The target is a YggU-like protein from Sordariomycetes.

Target sequence: MSARALWYVAATKKSAKNILYMHCNVKPGASKNREGITSVNDEAVEICVAAQAREGEANKAVIRVLSEVLDLPKSDLQITQGLKSRNKTVAAVGSWVNSGEEECLKRARECLDKAMENS

Starting nanobody, numbered sequentially along its chain: EVQLVESGGGLVQAGGSLRLSCAASGFTYPIPLTDWYRQAPGKQRVVVASIFGGGTTYYSNSVKGRFTISRDNAKNTVYLQMNSLKPEDTAVYYCAAETVDDYLNPLRYWGQGTQVTVSS

A model of the two together, with the target as the first chain:
């Protein structure tokens, strides 16, 4: 299996919606003011969250961070794999995800890069 | 094994309502996108509503305002509430689950379909 930080599944006549997928490595236990994107590499988006021990709280924090960074509502984001793992796959739909694969991937990377600069 | 089972179809007069159910079983991971499609006689199967795992819903223009898609996570079931039904809503309604395999390739699973017939 090739690891990629971001990939896209395009809608077709046989497919309902475009979906952006993101592979995330999540480091819990950060201070509240240190939550955010720490790096983006070819294989993963690295994310720090303040939540600890309780996996549901870490998952909520991941969705909150990505919602803010990507300017997508939380309802447009879902952890589809790794609910109990630091290695998580997050799916995104709607808004600019529908702008086509190339533009979607470009925008996602720009948002993530900007978030690293501002944390 | 993965299964999707539709139910709730039937014969109804124009202006009436029906509630379709799609019960999912055998899925290892949460389904990112679940859809209702319909196929009228002699026509292509088309999507009428979708629900994303995060909660966002989508509707085709032909059903917006009349149909509501929703999910009950405890029962692993997706519903389509169809109100103000019209004869042109007559079709076989199919549930579809859109997910990925272990290699992140897109997969789509179908139910067997349930008939909805709307009489004038």
């Amino acid at each position: 299996m090739s690891a990629r930080a971001l990939w896209y599944v395009a809608a077709t006549k046989k497919s309902a919606k475009n979906i952006l997928y993101m592979h995330c490595n999540v480091k819990p236990g950060a201070s509240k003011n240190r939550e955010g994107i720490t790096s983006v590499n070819d294989e993963a988006v690295e994310i720090c969250v303040a939540a600890q021990a309780r996996e549901g709280e870490a998952n909520k924090a991941v969705i909150r961070v990505l919602s803010e960074v990507l300017d997508l509502p939380k309802s447009d984001l879902q952890i589809t794999q790794g609910l109990k793992s630091r290695n998580k796959t997050v799916a995104a739909v709607g808004s600019w995800v529908n702008s086509g694969e190339e533009e979607c991937l470009k925008r996602a990377r720009e948002c993530l890069d900007k978030a690293m600069e501002n944390s | 094994e993965v299964q999707l089972v539709e139910s709730g179809g039937g014969l109804v007069q124009a202006g009436g309502s029906l509630r379709l159910s799609c019960a999912a079983s055998g899925f290892t991971y949460p389904i990112p996108l679940t859809d209702w499609y319909r196929q009228a006689p002699g026509k292509q199967r088309v999507v009428v509503a979708s629900i994303f795992g995060g909660g966002t819903t989508y509707y085709s223009n032909s059903v917006k305002g009349r149909f509501t898609i929703s999910r009950d996570n405890a029962k692993n079931t997706v519903y389509l509430q169809m109100n103000s039904l019209k004869p042109e809503d007559t079709a076989v309604y199919y549930c579809a689950a859109e997910t990925v395999d272990d290699y992140l390739n897109p997969l789509r699973y179908w139910g067997q379909g349930t008939q909805v017939t709307v009489s004038s």

All structures and binding effects here are computed predictions, not measurements.

## Candidate 1: T56S + L104G

With T56S + L104G, the modelled interface improves, and this becomes the best design so far. In the binder's CDR2, serine keeps threonine's hydrogen bonds to target S75 and D76, so the methyl group looks dispensable. In CDR3, G104 trades leucine's packing against target W7 for a backbone hydrogen bond to it. Binder L33 also reaches target I19, while binder Y103 loosens from target M1. Neither edit can be credited alone.

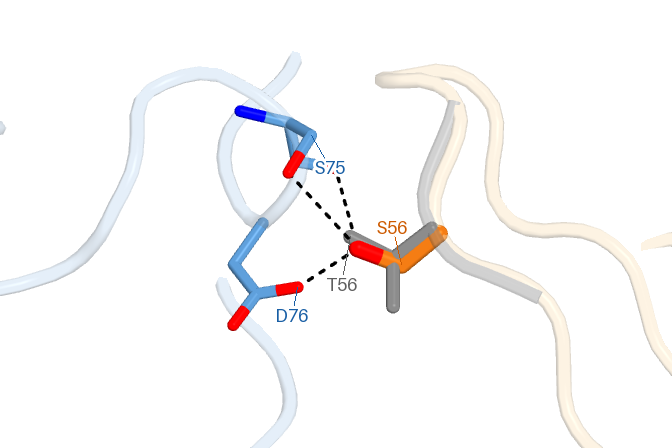
T56S beside target S75 and D76, with the old side chain gray, the new one orange and target residues blue. Here and below, any dashes link polar atoms that lie close in one sampled model; the text follows the consensus of the predictions, so the two can differ.

## Candidate 2: L33I + Y58F

L33I + Y58F is predicted to destabilize the complex severely and is dropped. Beforehand, L33 in CDR1 lies against target K17 and I19, and Y58 in CDR2 also meets that lysine. The variant cannot be placed reliably, so its contacts are unknown. Branching closer to the backbone at binder position 33 may fit poorly, but that is not separated from losing the tyrosine hydroxyl.

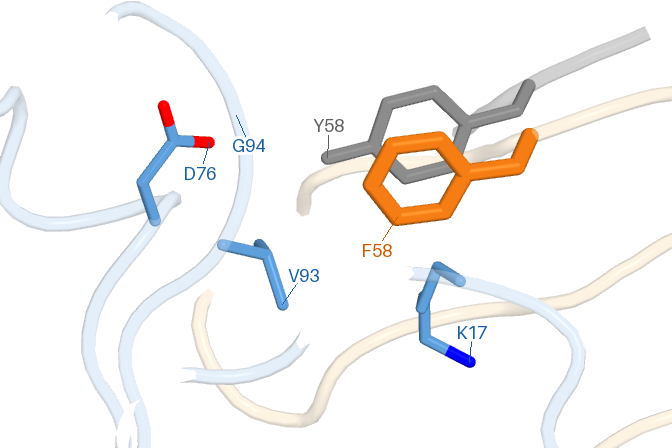
Y58F with target K17, D76, V93 and G94.

## Candidate 3: L33I + F52S + Y103F

L33I + F52S + Y103F underperforms in silico by a wide margin, and no convincing binding mode emerges. In the best design so far, binder F52 covers target D76 to Q78 and A91 to V93, a surface serine is probably too small and polar to fill. The edit at binder L33 may add to the damage. Binder Y103 only grazes the target's N-terminus and is a weaker suspect.

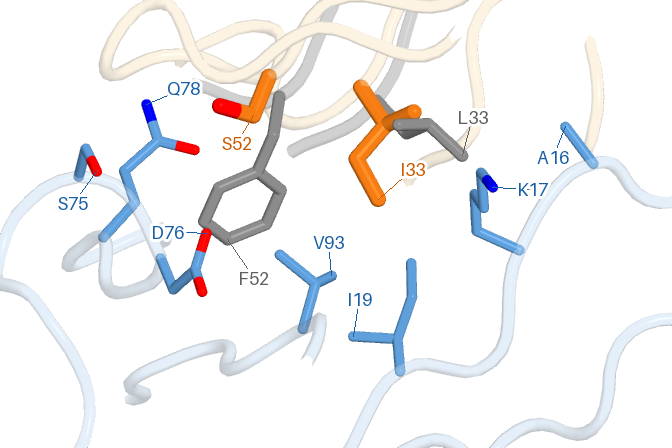
F52S and L33I laid onto the earlier design's pose, near target K17, I19, D76, Q78 and V93.

## Candidate 4: G54S + S56K

The CDR2 pair G54S + S56K is expected to hurt badly. Binder G54 skims the target around K74 and S75, while binder S56 hydrogen-bonds to target S75 and D76. With no dependable model of the variant, I can only infer that lysine cannot replace the short hydroxyl side chain, or that serine crowds the turn at position 54.

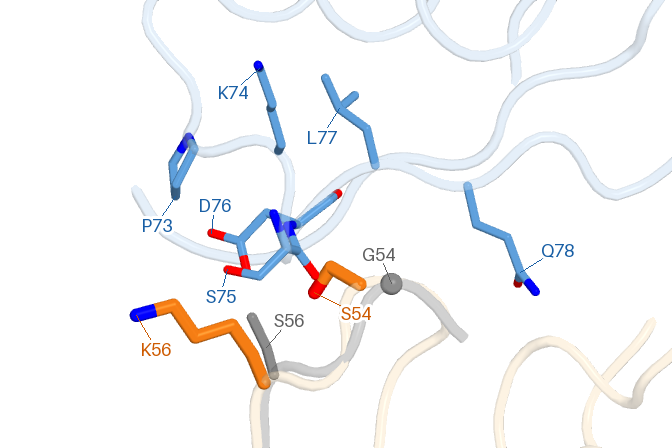
S56K and G54S laid onto the earlier design's pose, beside target P73 through Q78.

## Candidate 5: G53Q + D102E + R108F

The modelled interface deteriorates sharply with G53Q + D102E + R108F, leaving the binder's position uncertain. Binder R108 had rested on target K14 and hydrogen-bonded to its backbone, a bond a phenyl ring cannot make. Binder G53 and D102 only brushed target Q78 and Q81, respectively, though glutamine may be too large for the glycine-rich CDR2 turn. Any of these edits could contribute.

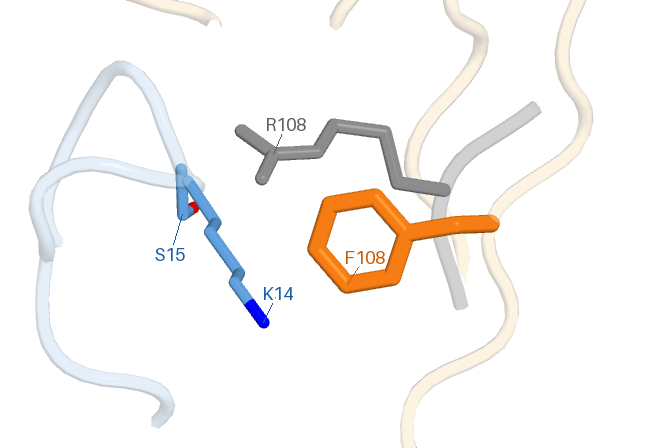
R108F next to target K14 and S15.

## Candidate 6: P32V + E98T

P32V + E98T underperforms the best design so far in silico. The nanobody binds in a different orientation: its residue 32 leaves target T80 for V9, and its T98 only just reaches target W7. Binder E98 had hydrogen-bonded to target S15 and the A16 backbone. Losing that anchor could explain the shift, although the edits are not tested separately.

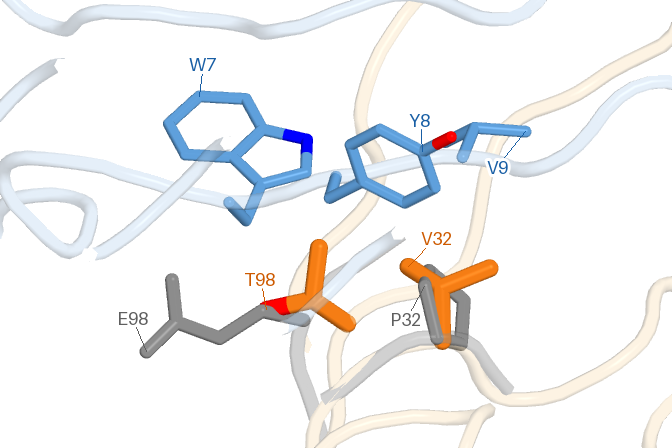
P32V and E98T near target W7, Y8 and V9, with the old binder laid onto the new pose.

## Candidate 7: P32V + D35N + T99R

P32V + D35N + T99R is predicted to stabilize the complex substantially, and all three edits are carried forward. Binder V32 sits against target T80 as proline did, binder N35 remains marginal at target A16, and binder R99 finds no consistent partner. Binder I31 gains a backbone hydrogen bond to target Q78, while binder L33 loses target I19. Removing proline may let CDR1 settle against the target strand, but the edited side chains' contacts do not explain so large a gain.

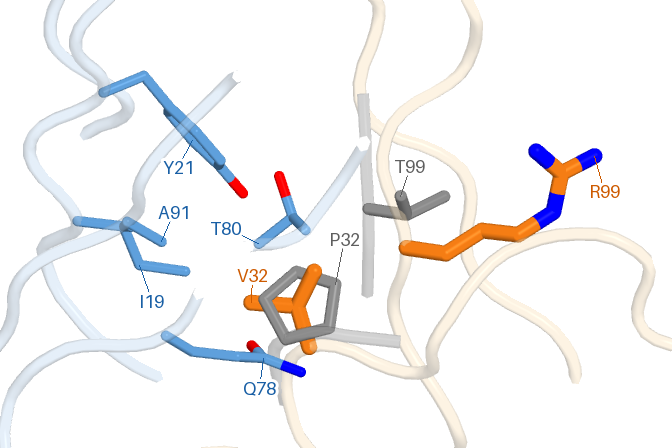
P32V and T99R with target I19, Y21, Q78, T80 and A91.

## Candidate 8: G54I + Y58F

Against the new best design so far, G54I + Y58F is expected to hurt. Binder F58 keeps target K17 and adds V93, but binder I54 makes no lasting contact, and neighbouring G55 loses its backbone hydrogen bond to target S75. A branched residue in place of glycine plausibly distorts the turn.

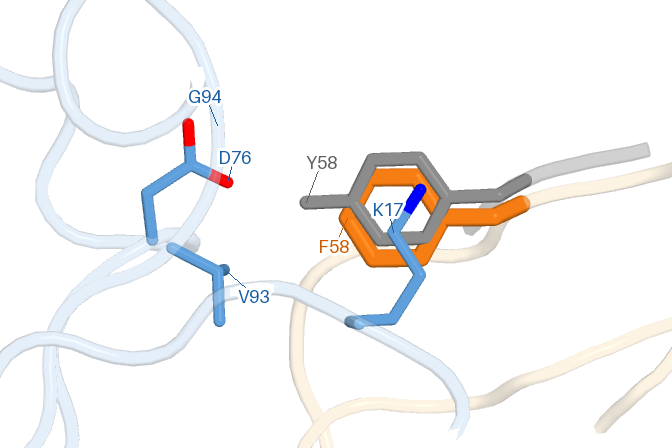
Y58F among target K17, D76, V93 and G94.

## Candidate 9: S56T + R108Y

S56T + R108Y performs about the same in silico and is not adopted. Threonine makes serine's hydrogen bonds to target S75 and D76. Binder Y108 lies along target K14 and S15 without arginine's bond to the target K13 backbone, which binder Y37 now engages. Target A16 loses binder L33 and E98 but gains V47. These exchanges seem to cancel.

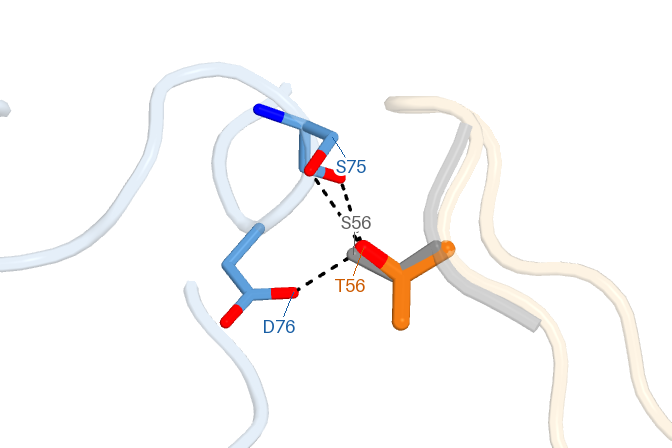
S56T beside target S75 and D76.

## Candidate 10: E98R + R108D

The charge swap E98R + R108D is predicted to be strongly destabilizing. Binder R98 still hydrogen-bonds to target S15 but loses the A16 backbone, and binder D108 still touches target K14 but loses the K13 backbone. New contacts from binder Y37, V47 and W110 do not compensate. The contacts alone hardly explain the size of the loss; arginine at 98 may be electrostatically unwelcome beside this lysine-rich target loop.

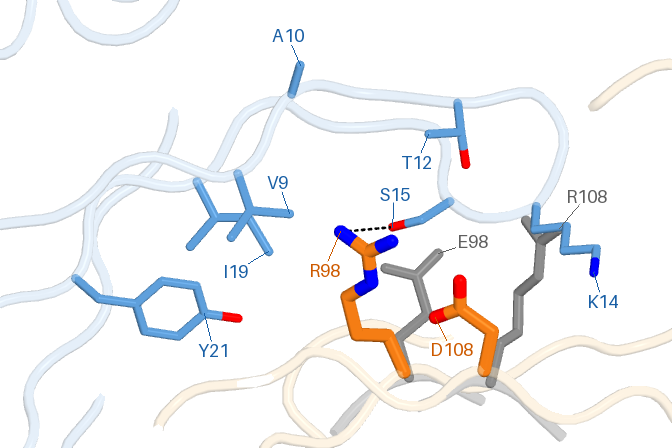
E98R and R108D near target T12, K14, S15, I19 and Y21.

## Candidate 11: E98D + R108Y

E98D + R108Y is expected neither to help nor to hurt, so the best design so far stands. Binder D98 holds target S15 but no longer bonds to the A16 backbone. Binder Y108 again meets target K14 and S15, while binder Y37 and V47 pick up target K13 and A16. A shorter side chain seems acceptable at 98 here, perhaps because it stays acidic.

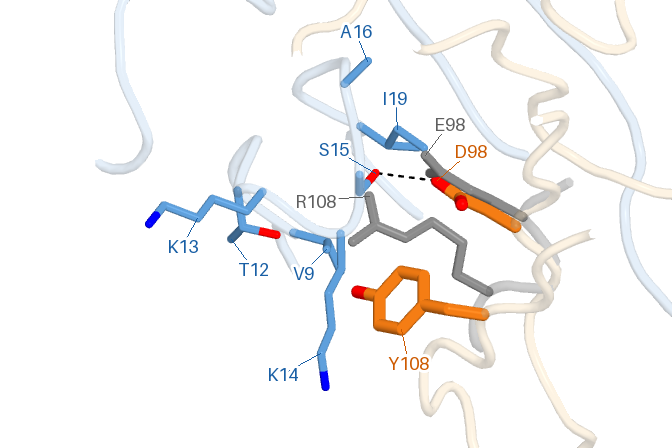
E98D and R108Y along target T12 through A16.

## Candidate 12: F52V + V100Q

With F52V + V100Q, the modelled interface deteriorates greatly, and no trustworthy arrangement is found. Valine probably cannot span the patch that binder F52 covers, from target D76 across to A91 and V93. Binder V100 had leaned on target Y21, with a backbone hydrogen bond to target Q81, and polar glutamine may suit that aromatic neighbour less well.

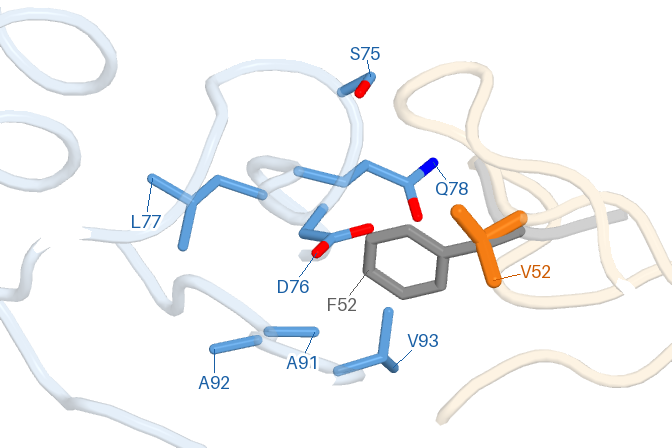
F52V facing target S75 to Q78 and A91 to V93.

## Candidate 13: F52L + R108Y

In silico, F52L + R108Y underperforms heavily. Binder L52 retains target D76, L77 and V93 but misses Q78 and A91, and binder G55 loses its backbone bond to target S75. Binder Y108 sits on target K14 and S15, as it did in the neutral candidates 9 and 11. That points to F52L: hydrophobicity alone apparently cannot replace the broad, flat ring.

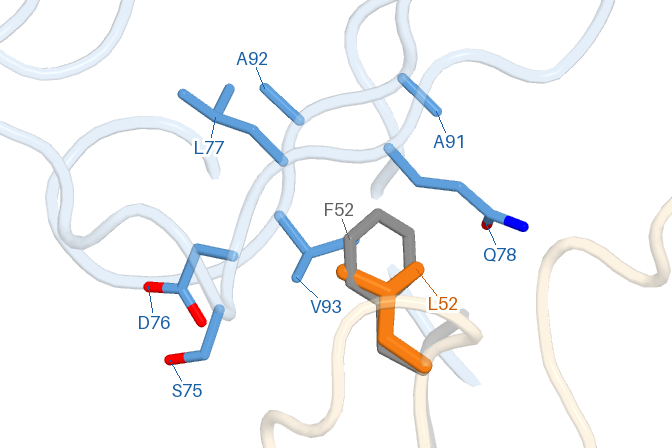
F52L with target D76, L77, Q78, A91 and V93.

## Candidate 14: E98T + N105S + R108Y

E98T + N105S + R108Y is predicted to destabilize the complex. Binder T98 hydrogen-bonds to target S15 but loses both the packing there and the bond to target A16. Binder position 105 has no persistent contact before or after, and Y108 packs as before. Comparison with candidate 11 suggests that the missing carboxylate matters, though an indirect effect of N105S remains possible.

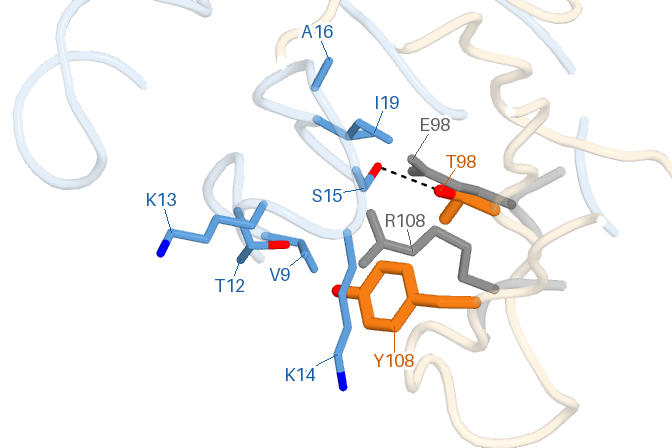
R108Y and E98T beside target T12 through A16.

## Candidate 15: G55I + D101S

G55I + D101S is expected to hurt a great deal, and the variant has no credible placement. Both original binder residues work through the main chain, G55 bonding to target S75 and D101 to target Q81. Isoleucine may not tolerate the backbone shape glycine adopts, while serine could alter the CDR3 conformation.

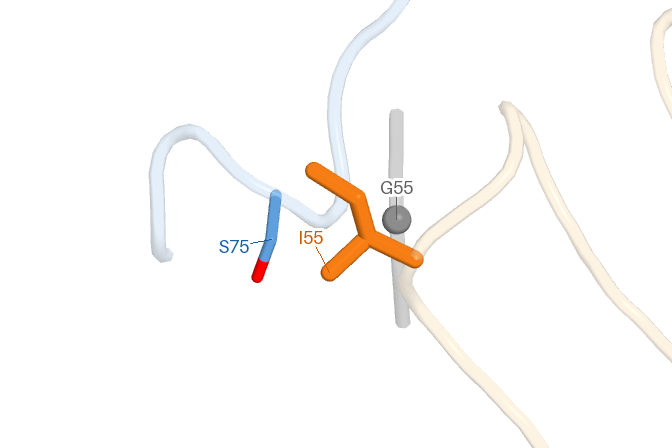
G55I next to target S75.

## Candidate 16: L33E + N35I + Y103V

L33E + N35I + Y103V underperforms drastically in silico, with no reliable complex to inspect. Binder L33 had nestled against target A16 and K17, and burying a charge there may be costly even near a lysine. Binder N35 and Y103 made only glancing contact with target A16 and M1, respectively, but their replacements could disturb the binder's own structure.

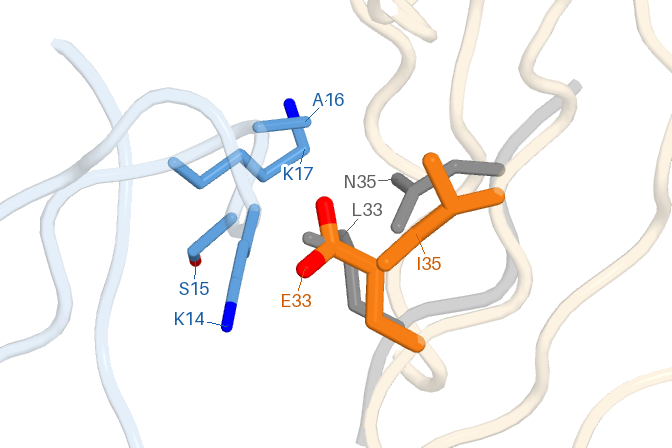
L33E and N35I near target K14 through K17.

## The final design

The overall best is candidate 7, which carries P32V + D35N + T56S + T99R + L104G. It far outperforms the start in silico, and its interface is predicted with confidence.

Final sequence: EVQLVESGGGLVQAGGSLRLSCAASGFTYPIVLTNWYRQAPGKQRVVVASIFGGGSTYYSNSVKGRFTISRDNAKNTVYLQMNSLKPEDTAVYYCAAERVDDYGNPLRYWGQGTQVTVSS

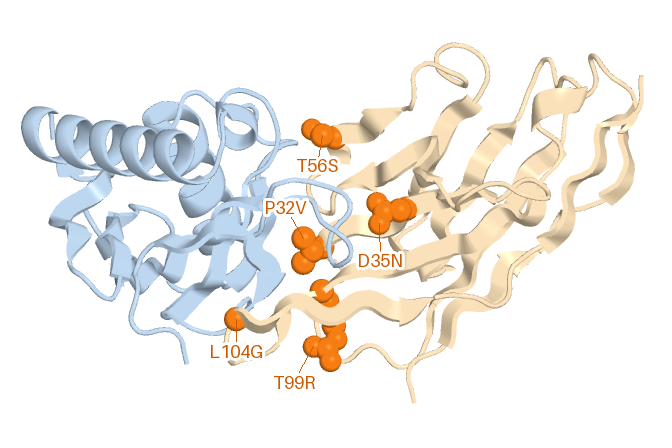
The final complex, target pale blue and binder pale orange, with side chains that differ from the start as orange spheres.

In CDR2, the predictions favor phenylalanine at binder position 52, spread over target D76, L77, Q78, A91 and V93. They also favor keeping binder glycines 53 to 55, followed by serine or threonine at 56 to hydrogen-bond with target S75 and D76.

At the target's K13 to K17 loop, they favor an acidic binder residue at 98, with arginine or tyrosine at 108 and with L33 and Y58 retained. Along the target's Q78 to Q81 strand, binder I31, V100 and D101 supply backbone hydrogen bonds, while Y29, P30 and V32 supply packing. The retained edits are supported as groups, not individually.

The changes to avoid, judging from candidates that all combine edits, are a smaller side chain at binder position 52, added bulk in the glycine turn, lysine at 56, a non-acidic residue at 98, and replacement of the leucine at 33.